Designing a minibinder against a gammaproteobacterial FHA domain-containing protein

The target is an FHA domain-containing protein from Gammaproteobacteria.

Target sequence: MRFTTMPKLVHSRDGQFIEDIELKEGRWLIGRRPECDIRVDDETVSGKHALLTATSSVYMEGLLDIHIEDKGSTNGTTVNGKKVKRHMLKHGEILKIGEHEFAMVDEATRGFETTTVVLPD

Starting minibinder: DDDDEEDERRTRKLMRKRLLKKVKRLKKEMRKVAGKSKKYRRAVRKRLIKKGVKKFRKELKKFAKDDFVEEFADMLEHKMKVYARRLEKAQ

Folding the sequences together gives this model.
């Protein structure tokens, strides 16, 4: 039985919170069309923009691997400002689809930071 | 034979197997890091990750295009940073 906090995307636009999207194992189509699992009704988003997949990790027991794949979108899909075709989302990364941002929150897979320093006592 | 999508699937499957093997080996190396301060162990593990990823990237370039190499190198680096944090918390 798993007790870890499930990963989620924090959806915002122009710095304004819209929703939290809790992720579970499966596939989530992101786009403007009403049949998308994560519907973003915005002119800057393609009808079927990107595919988010969450799969049980064979590398780290009890965790999910989260991937984003651009599905040939007009404006592209970026992670932390870099255009991607397929990318594994990490805690703290910002996925951008059109004018919409999705912050990856996944405390269970948070790695140590190169800039994080253990403060003295 | 000319189906690029099928070739990518085969390549990706092979690279996943190699990634799993490399993760297992690096986990073992990281568990051996002992003694001294938390700061010292963190520095050593960071070095192991950097060297391990560099070596993995070089190995993958023998078989795969640059974009696949970078994708899987990024995955290795991430997995090892996560594992290093778990070891640090379990002191």
């Amino acid at each position: 039985m798993r007790f870890t906090t499930m990963p989620k995307l924090v959806h915002s636009r122009d710095g304004q919170f819209i929703e939290d999207i809790e992720l579970k194992e499966g596939r989530w189509l992101i786009g403007r069309r009403p049949e998308c699992d994560i519907r973003v009704d915005d002119e800057t988003v393609s009808g079927k923009h990107a595919l988010l997949t969450a799969t049980s990790s064979v590398y780290m027991e009890g965790l999910l691997d989260i991937h984003i794949e651009d599905k040939g979108s007009t404006n592209g899909t970026t992670v932390n400002g870099k255009k991607v075709k397929r990318h594994m989302l990490k805690h703290g990364e910002i996925l951008k689809i059109g004018e919409h941002e999705f912050a990856m929150v996944d405390e269970a897979t948070r790695g140590f930071e190169t800039t994080t320093v253990v403060l003295p006592d | 034979d000319d189906d690029d999508e099928e070739d990518e699937r085969r390549t990706r499957k092979l690279m996943r197997k190699r990634l799993l093997k490399k993760v297992k080996r690096l986990k073992k190396e990281m568990r051996k890091v002992a003694g001294k301060s938390k700061k010292y162990r963190r520095a050593v593990r960071k070095r192991l990750i950097k060297k391990g990823v560099k070596k993995f990237r070089k190995e993958l370039k023998k078989f795969a295009k640059d974009d696949f190499v970078e994708e899987f190198a990024d995955m290795l680096e991430h997995k090892m940073k996560v594992y290093a944090r778990r070891l640090e918390k379990a002191q």

All structures and effects described here are computed predictions of the binding interface, not measurements.

The first candidate carries K58R, K79F and R85Y, and is predicted to boost binding greatly. On the binder's third helix, Lys79 hydrogen-bonds to target Ser57 and forms a salt bridge with Asp65. Phe79 gives these up but lies against Tyr59, Met60, Asp65 and Met88, a largely nonpolar patch that plausibly suits a ring. Tyr85 removes a positive charge beside target Arg110 and adds contact with Phe112. Position 58 makes no lasting contact either way. All three mutations enter the parent sequence.

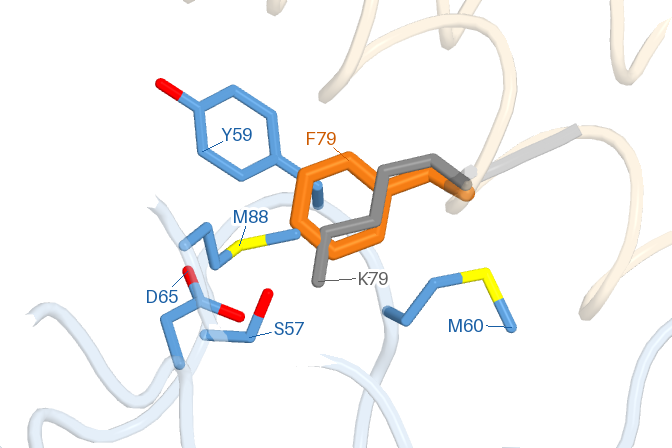
K79F near target Ser57, Tyr59, Met60, Asp65 and Met88, with the old side chain gray, the new one orange and target residues blue. Dashes in these pictures mark polar contacts in a single prediction; the discussion ignores those that don't recur across predictions.

Adding R12S, L20D and H78F is expected to enhance affinity. Phe78 keeps the histidine's contacts with target Met88, Lys90 and Thr109 and also reaches Met60 and Phe112, probably extending the hydrophobic contact. On the first helix, Asp20 gains a hydrogen bond to target Tyr59, while Ser12 removes a like charge near target Arg86. The binder shifts, and its second helix meets Leu119 and Asp121 in the target's tail. This becomes the parent sequence.

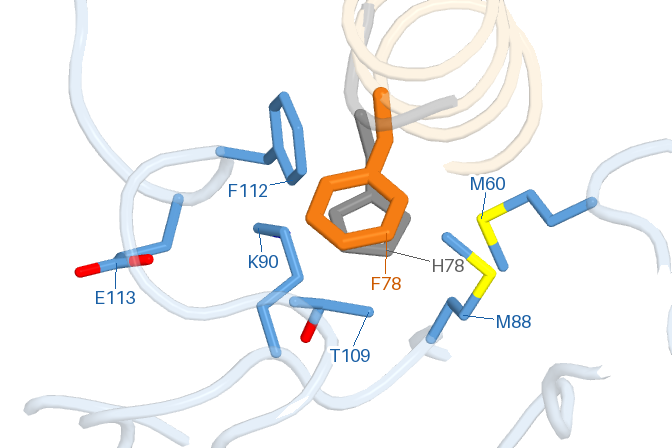
H78F among target Met60, Met88, Lys90, Thr109 and Phe112.

With S12R, R16W and F68D, the next candidate is superior by the score. The contacts do not explain why. Arg12 returns to the like-charged target Arg86, Trp16 only grazes His67, and Asp68 loses the phenylalanine's contact with Arg86. Salt bridges from binder Asp67 and Glu71 to that arginine also disappear. All three mutations are carried forward.

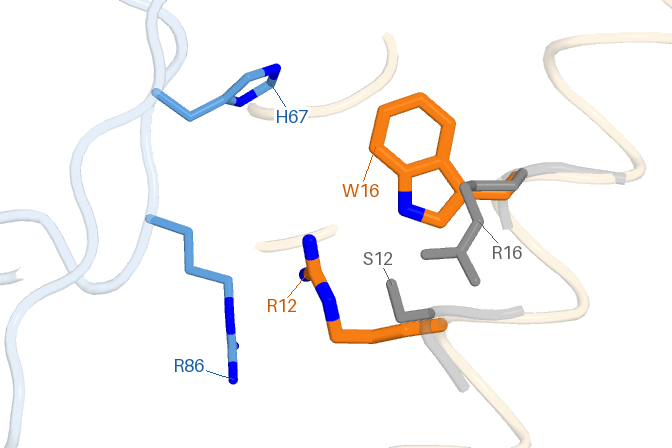
S12R and R16W with target His67 and Arg86.

The combination R12Y, I49Y and R86K is predicted to destabilize the complex severely. No reliable binding mode emerges, so only the parent's contacts offer clues. There, binder Ile49 rests on target Val117, where tyrosine may be too bulky, and binder Arg86 hydrogen-bonds to the Glu61 backbone, which a shorter lysine might miss. Arg12's contact with target Arg86 is also at stake. The parent sequence stays.

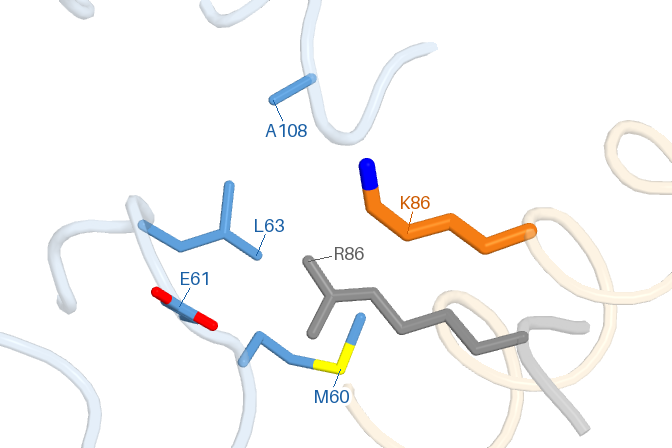
R86K near target Met60, Glu61 and Leu63.

R42L, K81Q and Y85R together are expected to reduce affinity. Leu42 loses the arginine's contact with target Leu119 and its hydrogen bond to the Pro120 backbone. Gln81 gives up Val117 and a bond to the Thr114 backbone, and Arg85 keeps Phe112 but lets go of Leu119 and Pro120. The pose shifts, and a looser hold on the tail is the likely cost. None is kept.

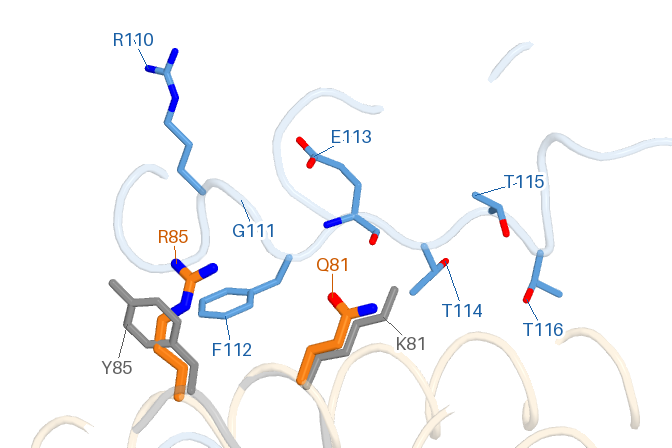
K81Q and Y85R along the target stretch from Arg110 to Thr116.

A candidate with D20K, F79Y and K81Q is far inferior by the score. Tyr79 retains the ring's contacts and adds a hydrogen bond to target Asp65. However, Lys20 lacks the aspartate's bond to Tyr59, and Gln81 holds only Phe112. Binder Lys38 and Arg42 also lose their bonds to the tail, so the losses appear to outweigh the gains. The parent is retained.

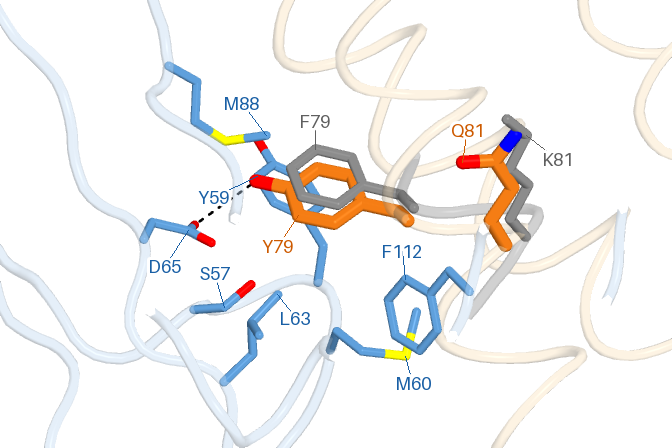
F79Y and K81Q with target Tyr59, Met60, Asp65, Met88 and Phe112.

Introducing R12Y, E71Q and R86E is predicted to diminish binding sharply. Tyr12 still lies against target Arg86, and Gln71 now hydrogen-bonds to that residue's backbone. Binder Glu86 cannot donate the bond that arginine made to the Glu61 backbone, and its charge may be unwelcome near that acidic residue. The binder moves and sheds tail contacts, and the candidate is dropped.

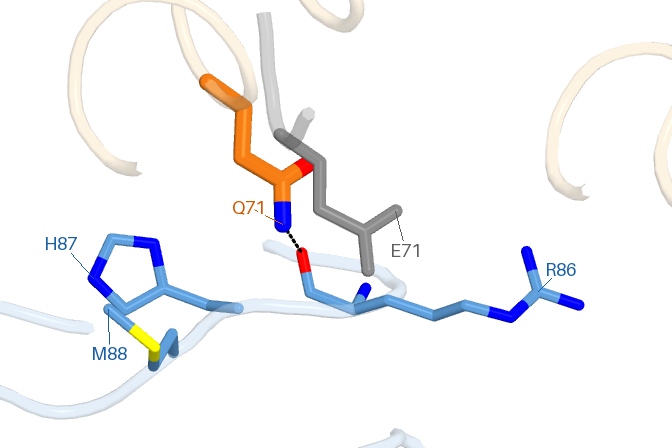
E71Q beside target Arg86, His87 and Met88.

D20R, M75R and F79H are expected to reduce affinity greatly, and the model cannot place this binder with confidence. In the parent, Met75 and Phe79 both cover target Met88, so charged or polar replacements probably suit that surface poorly. Arg20 also replaces a hydrogen-bond partner of target Tyr59. The parent is unchanged.

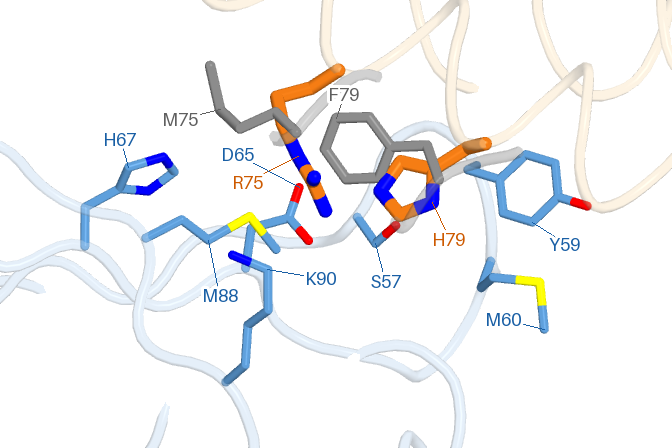
F79H and M75R around target Tyr59, Met60, Asp65 and Met88.

The next candidate combines E71D, F78I and F79Y and is predicted to destabilize the complex strongly. The smaller, branched Ile78 touches target Lys90, Thr109 and Thr114 but no longer Met60, Met88 or Phe112. Tyr79 bonds to Asp65 yet also leaves Met88, while Asp71 trades contact with target Arg86 for a bond to the Met88 backbone. New hydrogen bonds seem a poor exchange for this hydrophobic packing, and the mutations are discarded.

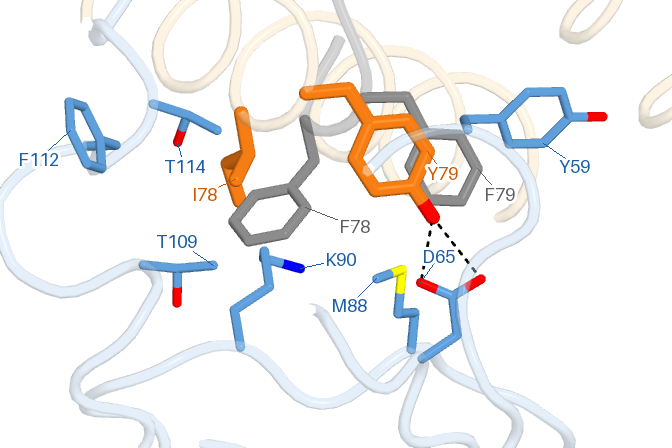
F78I and F79Y with target Tyr59, Asp65, Met88, Lys90 and Thr109.

Making R12K, D20N and E71Q gives a candidate that is much inferior by the score, with no dependable docked structure. These conservative changes affect binder residues that touch target Arg86 and Tyr59. Removing negative charge at positions 20 and 71 may matter, but the contacts do not account for so large a drop. The parent stands.

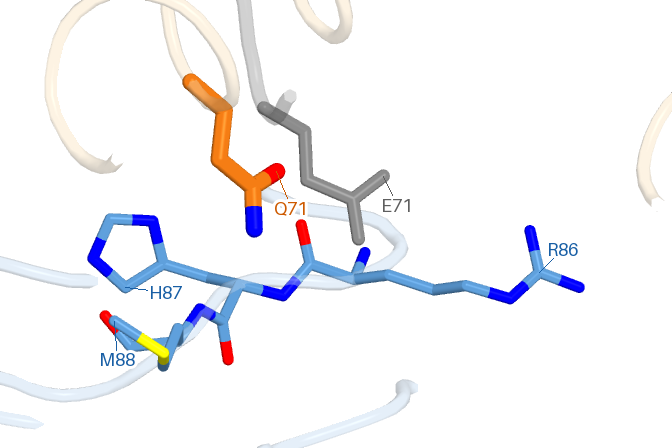
E71Q near target Arg86, His87 and Met88, with the variant overlaid on the parent's pose.

K27E, R42M and Y85Q are predicted to diminish binding substantially. Binder Lys27 only brushes target Tyr59, so Glu27 forfeits little direct contact. Met42 loses Leu119 and the Pro120 backbone bond, and Gln85 keeps only Phe112. Binder Lys38, Lys46 and Ile49 lose tail contacts too, again suggesting that the tail matters. These mutations are set aside.

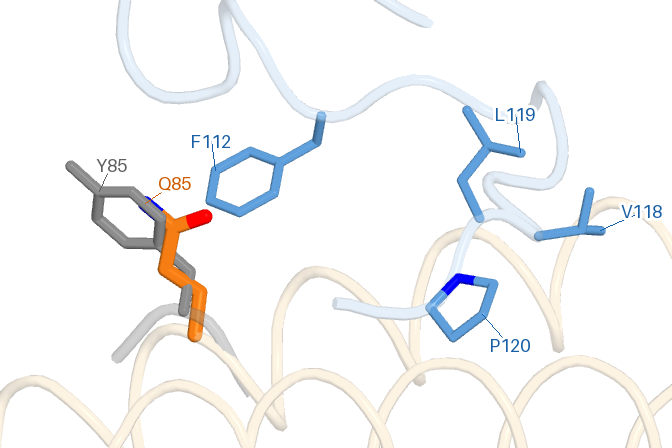
Y85Q with target Phe112, Val118, Leu119 and Pro120.

With D20L, F78Q and F79Y, affinity is expected to fall steeply, and the binder's placement is uncertain. Leu20 cannot hydrogen-bond to target Tyr59, although earlier designs dock with leucine there. A likelier problem is polar Gln78 replacing a ring that contacts target Met60, Met88 and Phe112, perhaps compounded by the hydroxyl of Tyr79. The parent is kept.

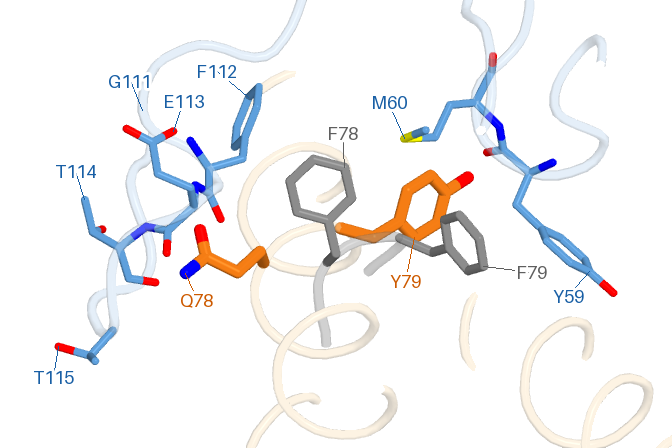
F78Q and F79Y near target Tyr59, Met60 and Phe112, superimposed on the parent's pose.

The set D20Y, E71W and R86V is predicted to destabilize the complex markedly, leaving no trustworthy pose. Large rings replace acidic side chains facing target Tyr59 and Arg86, where they may not fit. The side chain of binder Val86 cannot bond to the target's Glu61 backbone. Nothing is carried forward.

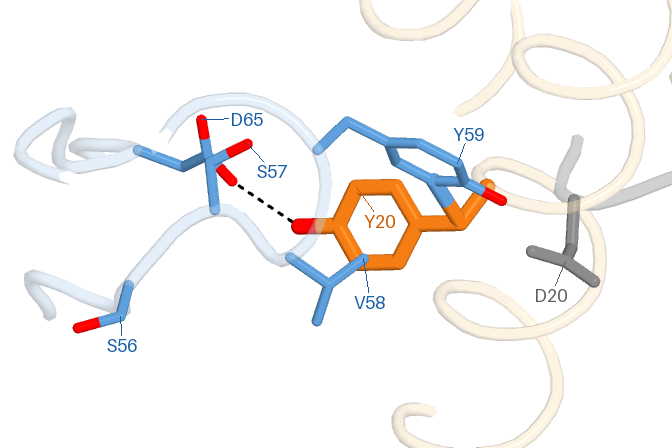
D20Y near target Ser57, Val58, Tyr59 and Asp65.

A candidate bearing R12F, V23T and K46M is far inferior by the score and also fails to dock convincingly. Thr23 puts a hydroxyl where valine touches target Tyr59, and Phe12 replaces the arginine lying against target Arg86. Met46 could in principle mimic the lysine's contact with target Val117 and Leu119, so the cause is unclear. The parent remains.

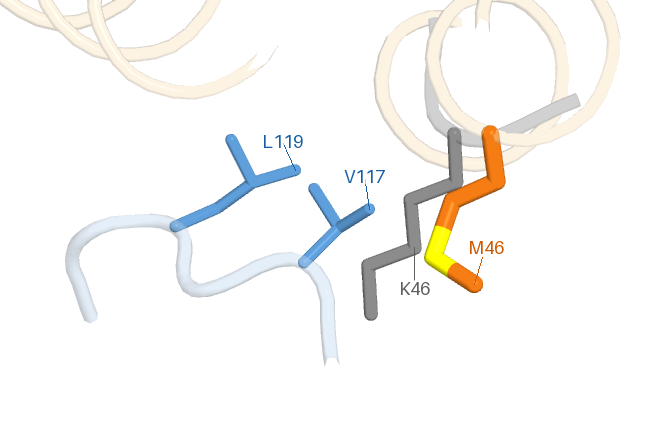
K46M beside target Val117 and Leu119, with the variant laid onto the parent's pose.

E71D, F79Y and K81D are expected to reduce affinity considerably. Asp71 hydrogen-bonds to target His87 and Tyr79 to Asp65, but the short Asp81 hardly reaches Phe112 and loses Val117 and the Thr114 backbone bond. The pose shifts, and binder Lys38 and Arg42 release the tail, which probably outweighs the new bonds. The candidate is not adopted.

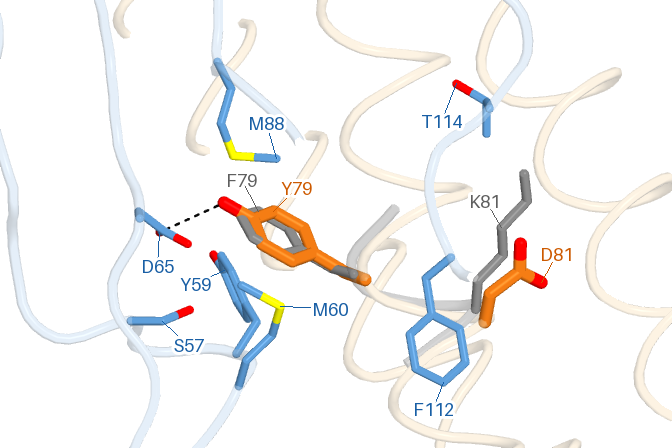
F79Y and K81D with target Tyr59, Asp65, Met88, Phe112 and Thr114.

Combining L19D, R42E and Y85Q is predicted to diminish binding greatly, with no credible complex modelled. Glu42 cannot donate the arginine's bond to the target's Pro120 backbone and may repel Asp121. Gln85 removes the ring that covers Leu119 and Pro120, while Asp19 adds charge where leucine skims Tyr59. The parent is left as it is.

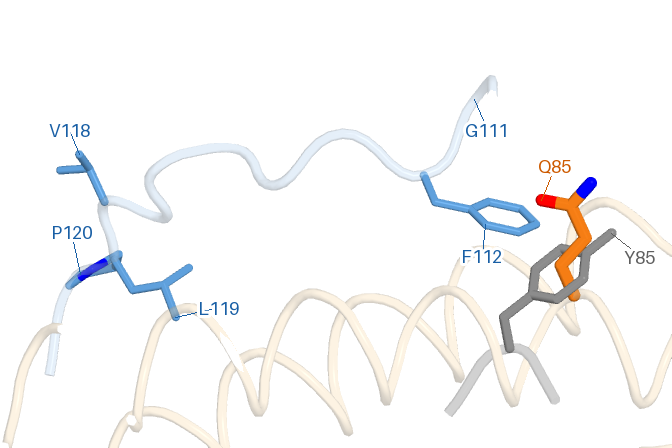
Y85Q near target Phe112, Leu119 and Pro120.

The best design overall is the third candidate, which carries R16W, L20D, K58R, F68D, H78F, K79F and R85Y. It is far superior to the start by the score, and its interface is predicted with confidence.

Final sequence: DDDDEEDERRTRKLMWKRLDKKVKRLKKEMRKVAGKSKKYRRAVRKRLIKKGVKKFRRELKKFAKDDDVEEFADMLEFFMKVYAYRLEKAQ

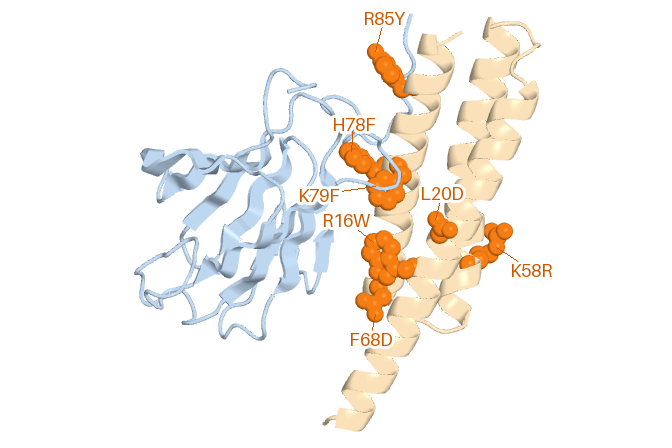
The whole final complex, with the target pale blue, the binder pale orange and side chains that differ from the start as orange spheres.

Because mutations always come in groups, individual preferences are inferences. The predictions favor a hydrophobic center on the binder's third helix: Phe78 and Phe79, supported by Met75 and Val82, covering target Tyr59, Met60, Met88 and Phe112. They also favor holding the target's tail, with Tyr85 against Phe112, Leu119 and Pro120, and Ile49 and Lys46 against Val117. Long basic side chains at binder positions 38, 42, 81 and 86 supply hydrogen bonds to the target's backbone. Around the edge, binder Asp20 and Val23 meet Tyr59, Asp74 pairs with Lys90, and Arg12 and Glu71 touch target Arg86.

The predictions disfavor smaller or more polar replacements for the rings at 78 and 85, and shorter or acidic residues at 42, 81 and 86. Every candidate with tyrosine at 79 fares worse, even when it bonds to target Asp65. On this target, they favor preserving nonpolar packing and the hold on the tail over gaining an extra hydrogen bond.